Student: The target is a bacterial GST N-terminal domain-containing protein, with this sequence: MPKVKLHRCQFTFLHTGLDACWNAEKALRDQGIEYEVVKHNGLKKGNRPALEALSGQSKLPVIEFEDGSAYREESKDMAKRIRAGELFS

The starting minibinder is: SNFEKYLKEQGMKVEEMIVEGEDVEDHAMYFLEEIMDEPDKVKPVFEKISDDEARMTFLDKKGNPQIVLIYKKKKGKWIMKVYQPKEN

Computed backbone of the complex, before any changes:
Amino acid sequence: MPKVKLHRCQFTFLHTGLDACWNAEKALRDQGIEYEVVKHNGLKKGNRPALEALSGQSKLPVIEFEDGSAYREESKDMAKRIRAGELFS
Amino acid sequence: SNFEKYLKEQGMKVEEMIVEGEDVEDHAMYFLEEIMDEPDKVKPVFEKISDDEARMTFLDKKGNPQIVLIYKKKKGKWIMKVYQPKEN
Repeated sequence: MPKVKLHRCQFTFLHTGLDACWNAEKALRDQGIEYEVVKHNGLKKGNRPALEALSGQSKLPVIEFEDGSAYREESKDMAKRIRAGELFS
Repeated sequence: SNFEKYLKEQGMKVEEMIVEGEDVEDHAMYFLEEIMDEPDKVKPVFEKISDDEARMTFLDKKGNPQIVLIYKKKKGKWIMKVYQPKEN
């Protein structure tokens, strides 16, 4: 079982610090945290009802924990928390 | 094209995908609004080249391209190429 689900946009090939989803994903990878990618397509004005149900908002990225709770901050703050070893605190 | 040749000479890598929908300007604005971590640090420049070609360039403050989206319509479908710097 992966430790978390990373909800992100479909452009998984963007590996640049300009990409909010990549900043969070790279932090998970660098910390060796097991995760599963769940892709969301927002091309039609951000129609993301499953994400809104999960997290109460429609922005990506979002981390889903095993208990179904959701976590989101700005991607750089998320990455900082992950790299500090504090994601599961 | 000459612009794509320039991007490749700058060491950028490219990926290609099919675009859902017909509004490539809205699609390009999605990258700014939804994907970019710090959108205030890039200057978006959208150019409609023809009915079948468009481009969006995200420039840094020095005027250098950081991400470039090139849209071409082929067989009734929009195809997007994404140019980005190689990872370091």

All structures and effects discussed here come from a structural model, and are plausible but untested predictions.

Is a design with F31->Y, I67->T and E87->W predicted to bind worse than the starting one?

Tutor: Yes, far worse. In the starting binder, F31 rests against target F11 and L14, I67 against target L18, and E87 hydrogen-bonds to target H15. The variant has no reliable bound structure. Adding hydroxyls to two greasy contacts could be costly, but the three mutations cannot be judged separately.

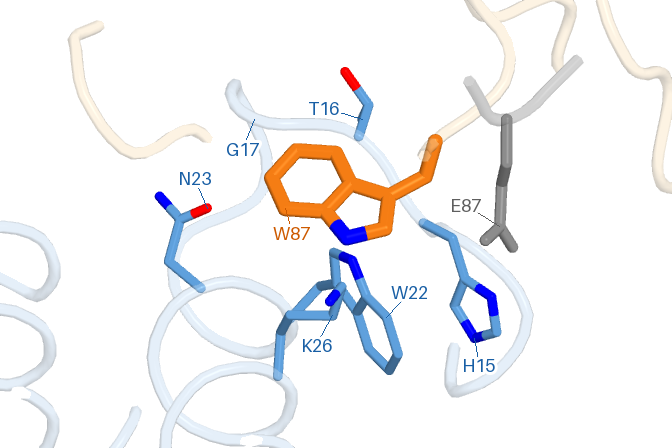
Binder E87->W near target H15, T16 and W22, with the old side chain gray, the new one orange and target residues blue. Only one of the repeated predictions is pictured each time, with dashes for its possible hydrogen bonds; the description keeps to bonds found in a majority of the models.

Student: Would the E15->V variant outcompete the starting binder for the target?

Tutor: Yes, plausibly it would, and it becomes the working design. Both side chains lie against target F13 from the binder's first strand. Valine suits strands and aromatic neighbors, but nearby contacts also shift, with binder E34 reaching target C9 and F11, so the gain need not be local.

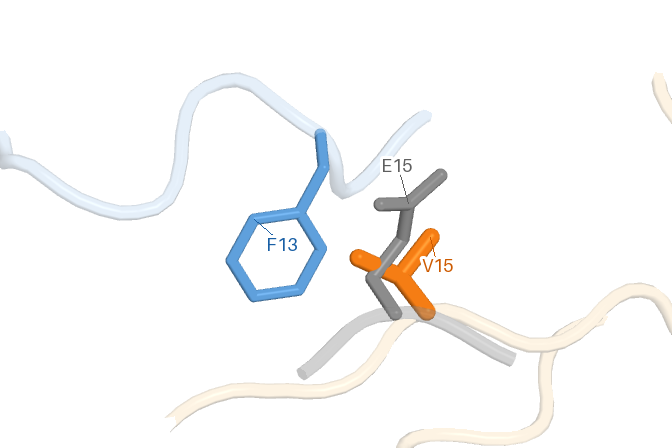
Binder E15->V beside target F13.

Student: Is E34->L deleterious to binding?

Tutor: Yes, it is predicted to be, so it is dropped. Binder E34, in the second helix, touches target C9 and F11 and forms a salt bridge with target R48. Leucine cannot pair with that charge and settles against target G42 and L43 instead, apparently a poor trade in this setting.

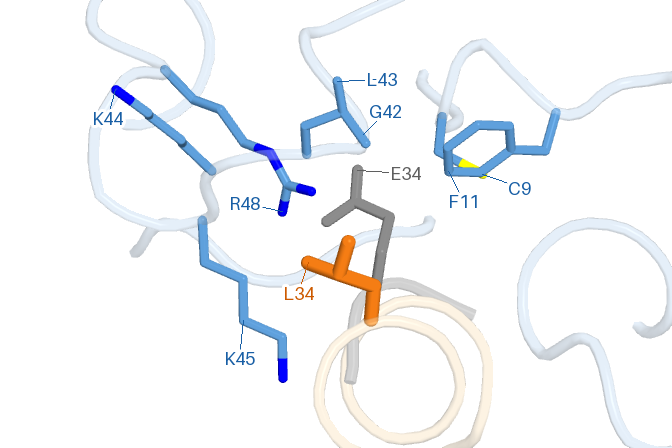
Binder E34->L among target C9, F11, G42, L43 and R48.

Student: Assume M36->S is introduced. Is binding predicted to drop?

Tutor: No, it's predicted to rise, and the working design takes on S36. Methionine in this binder loop leans on target L18, whereas serine hydrogen-bonds to that residue's backbone. A small polar group may fit the edge of this target loop better than a long, flexible chain.

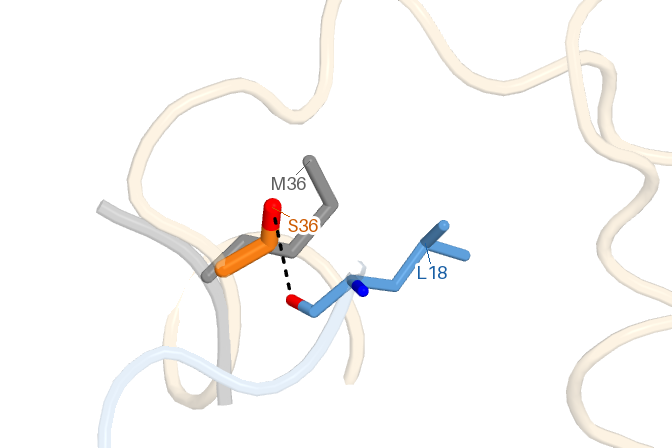
Binder M36->S beside target L18.

Student: With S36 in place, does E34->L gain or lose affinity?

Tutor: It loses predicted affinity, and E34 stays. Here the glutamate forms salt bridges with both K45 and R48 of the target. Leucine again sits against target G42 and L43, which seemingly does not repay the lost charge pairs.

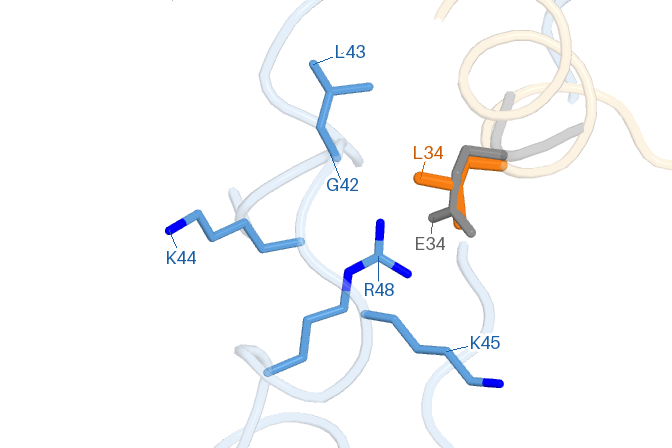
Binder E34->L near target G42, L43, K45 and R48.

Student: Is a variant with V15->E, L32->S and Q66->E worse at binding than the working design?

Tutor: No, it's predicted to be better, and all three mutations carry forward. Binder position 15, glutamate once more, keeps target F13 but releases F11. Position 32 has no lasting target contact either way. On the fourth strand, Q66 hydrogen-bonds to target T16 and touches L18, while E66 nestles against both. This comparison alone cannot assign the credit.

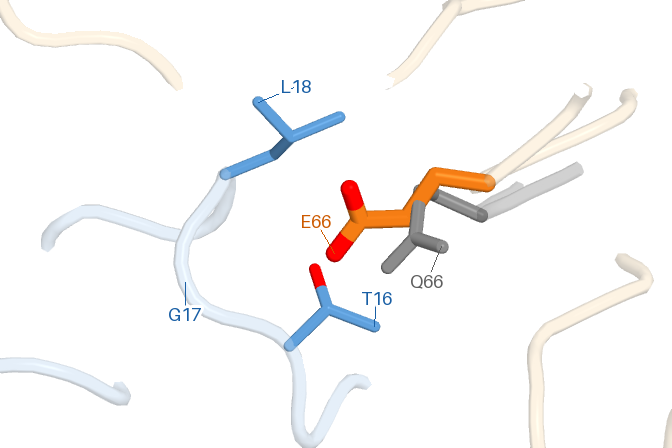
Binder Q66->E by target T16, G17 and L18.

Student: Would D37->E outcompete this working design?

Tutor: No, plausibly it would lose, so D37 remains. This binder loop aspartate hydrogen-bonds to target S75, including its backbone, and pairs with target R72, despite the like charge of target E74 nearby. Glutamate keeps all that and also reaches target A20. The contacts don't explain the loss, though a longer chain may be harder to hold in place.

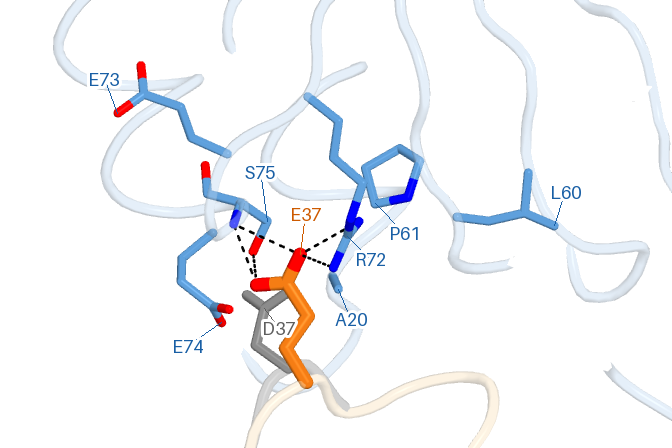
Binder D37->E among target A20, R72, E74 and S75.

Student: Does E15->N harm binding?

Tutor: No, it is predicted to be neutral, and the working design keeps E15. Asparagine lies against target F13 just as glutamate does, suggesting that this contact needs no negative charge.

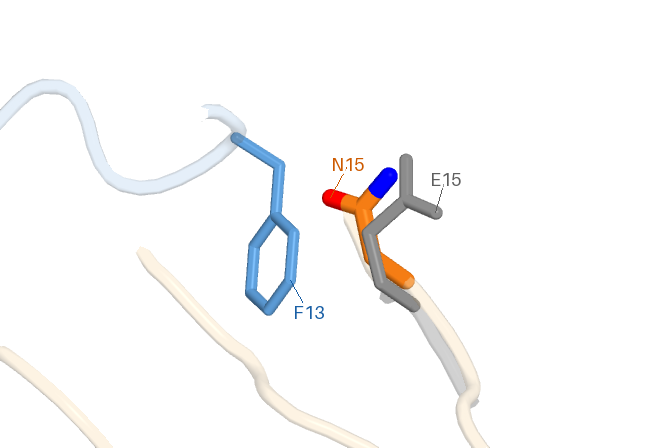
Binder E15->N beside target F13.

Student: Suppose F31->P and I67->E go in together. Is binding predicted to drop?

Tutor: Yes, steeply, and neither is kept. Binder F31 covers target F11 and L14, and binder I67 covers target L14 and L18. The variant cannot be placed on the target with confidence. Proline tends to break helices, and glutamate brings charge to a hydrophobic patch, so either or both could be responsible.

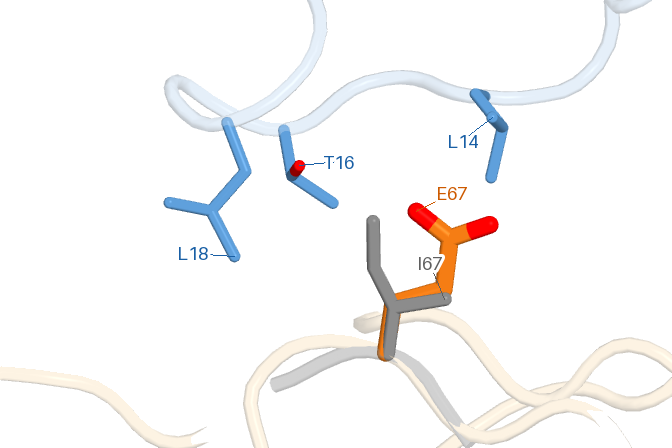
Binder I67->E, overlaid on the working design's pose, near target L14, T16 and L18.

Student: Explain whether the E15->T variant gains or loses affinity.

Tutor: Neither; predicted affinity is conserved, and E15 stays. Threonine also rests on target F13. It is branched like valine, so the earlier gain with valine may depend on its greater hydrophobicity or on that design's other residues.

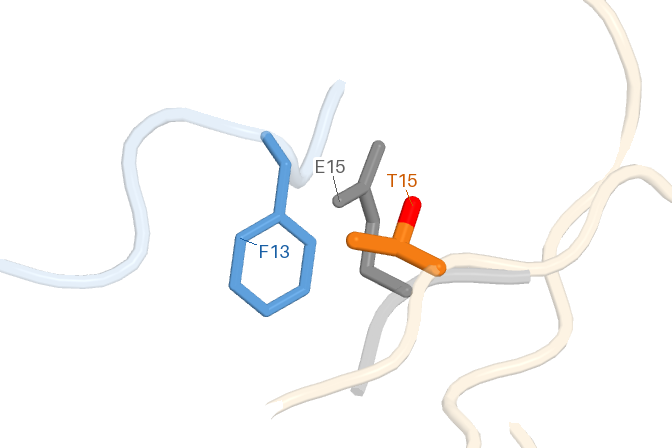
Binder E15->T beside target F13.

Student: Is the E66->Q variant a worse binder than the working design?

Tutor: Yes, far worse in the model, so E66 is retained. Glutamine leaves target T16 and only grazes L18, and binder I35 loses its backbone hydrogen bond to target A20. This isolates one of the three mutations adopted together and suggests that E66 matters to that gain. No salt bridge appears, so why its charge would help is unclear.

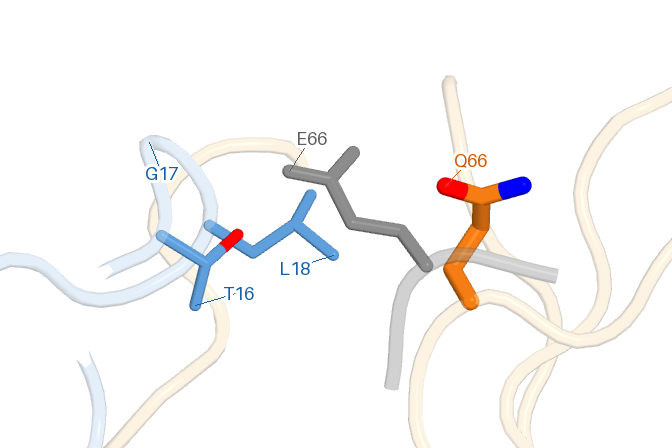
Binder E66->Q by target T16, G17 and L18.

Student: Would a design with H27->I, E34->W and E87->H win the competition for the target?

Tutor: No, plausibly it would lose by a wide margin, and it is set aside. In the working design, H27 touches target L43, E34 meets target C9, F11 and R48, and E87 hydrogen-bonds to target H15. No dependable complex emerges for the variant. Tryptophan may crowd the interface, but any of the three could contribute.

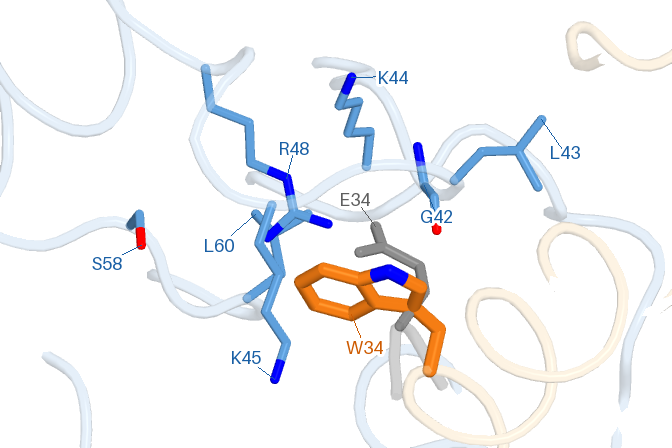
Binder E34->W near target L43, K45, R48 and L60.

Student: Are Y30->N and E34->L together deleterious?

Tutor: No; the pair is predicted to be advantageous, and both enter the working design. In the binder's second helix, N30 keeps the tyrosine's contacts with target L43 and K44. L34 gives up the salt bridge to target R48, but now lies on target C9 and F11, a fitting surface for leucine. Perhaps shrinking the residue one turn away allows that placement. However, Y30->N is not seen alone, and the binder has changed elsewhere since the earlier leucine designs.

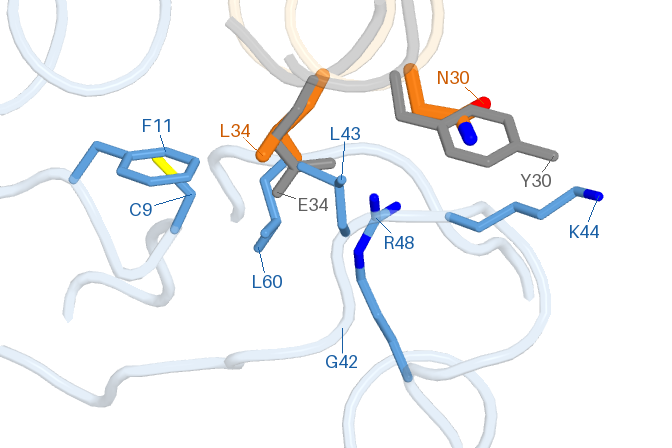
Binder Y30->N and E34->L among target C9, F11, L43, K44 and R48.

Student: Assume H27->L, N30->E and E66->P are introduced. Is binding expected to fall?

Tutor: Yes, it's predicted to fall, and none is adopted. Binder L27 only brushes target L43, where histidine sits firmly, while E30 preserves the contacts with target L43 and K44. P66 loses target T16 and scarcely reaches L18. That resembles the glutamine result, and proline suits strands poorly, but the blame cannot be pinned on one mutation.

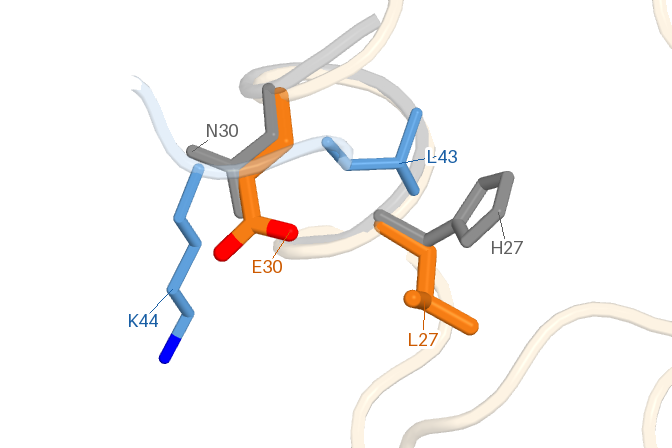
Binder H27->L and N30->E beside target L43 and K44.

Student: Does D37->G gain or lose affinity relative to the working design?

Tutor: It loses a great deal of predicted affinity, so D37 stays. Glycine has no side chain to hydrogen-bond with target S75 and makes no stable target contact. The backbone bond from binder I35 to target A20 also disappears. The aspartate probably anchors this loop, which glycine would also make floppier.

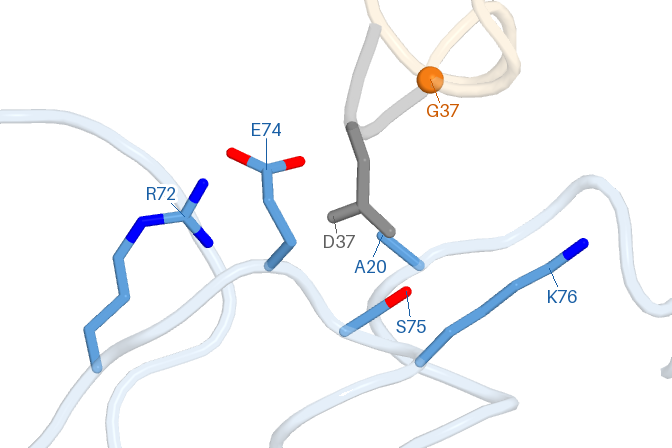
Binder D37->G near target A20, E74 and S75.

Student: Is the E66->L variant worse at binding?

Tutor: Yes, it's predicted to be far worse, and E66 stays. Leucine might seem a natural partner for target L18, yet it hardly touches it and loses T16. Binder S36 and D37 gain backbone bonds to target L18, while binder I35 loses its bond to target A20. That bond also goes with glutamine, so E66 may help seat the binder's 35–37 stretch.

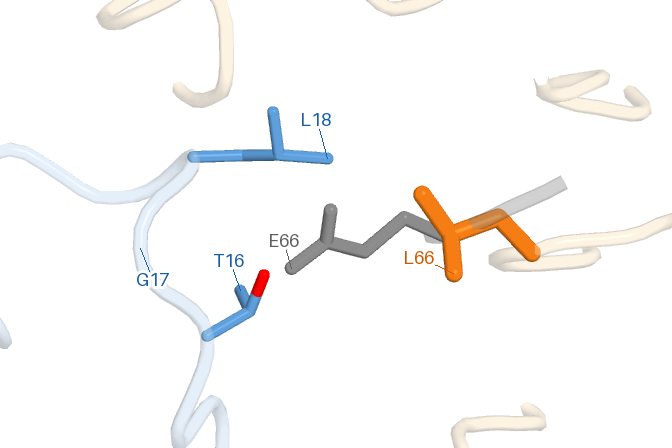
Binder E66->L by target T16, G17 and L18.

Student: Which design is best overall?

Tutor: The one carrying Y30->N, L32->S, E34->L, M36->S and Q66->E. It is predicted to bind far better than the starting binder, with a confidently modelled interface: SNFEKYLKEQGMKVEEMIVEGEDVEDHAMNFSELISDEPDKVKPVFEKISDDEARMTFLDKKGNPEIVLIYKKKKGKWIMKVYQPKEN

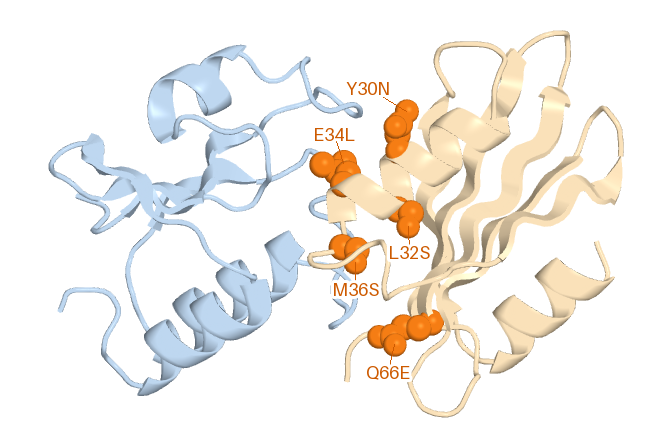
The whole final complex, with the target pale blue, the binder pale orange and side chains that differ from the start as orange spheres.

Student: What does this target want from a binder?

Tutor: The predictions favor hydrophobic cover for the target's loop from C9 to L18, supplied by binder M17, F31, L34, I67 and V82. Around it, binder Q84 and E87 hydrogen-bond to the target's F13–H15 stretch, binder I35 bonds to the backbone of target A20, and binder H27 and N30 meet target L43.

The clearest preferences on the binder are aspartate at 37, facing target S75, and glutamate at 66, against target T16 and L18. Serine is favored over methionine at 36. Position 15 accepts several side chains against target F13, while leucine at 34 is favored only in the design that also brings in N30.

The predictions argue against lengthening or removing the side chain at 37, and against glutamine or leucine at 66. Polar or helix-breaking replacements at 31 and 67 also look risky, though that evidence comes only from combined mutations.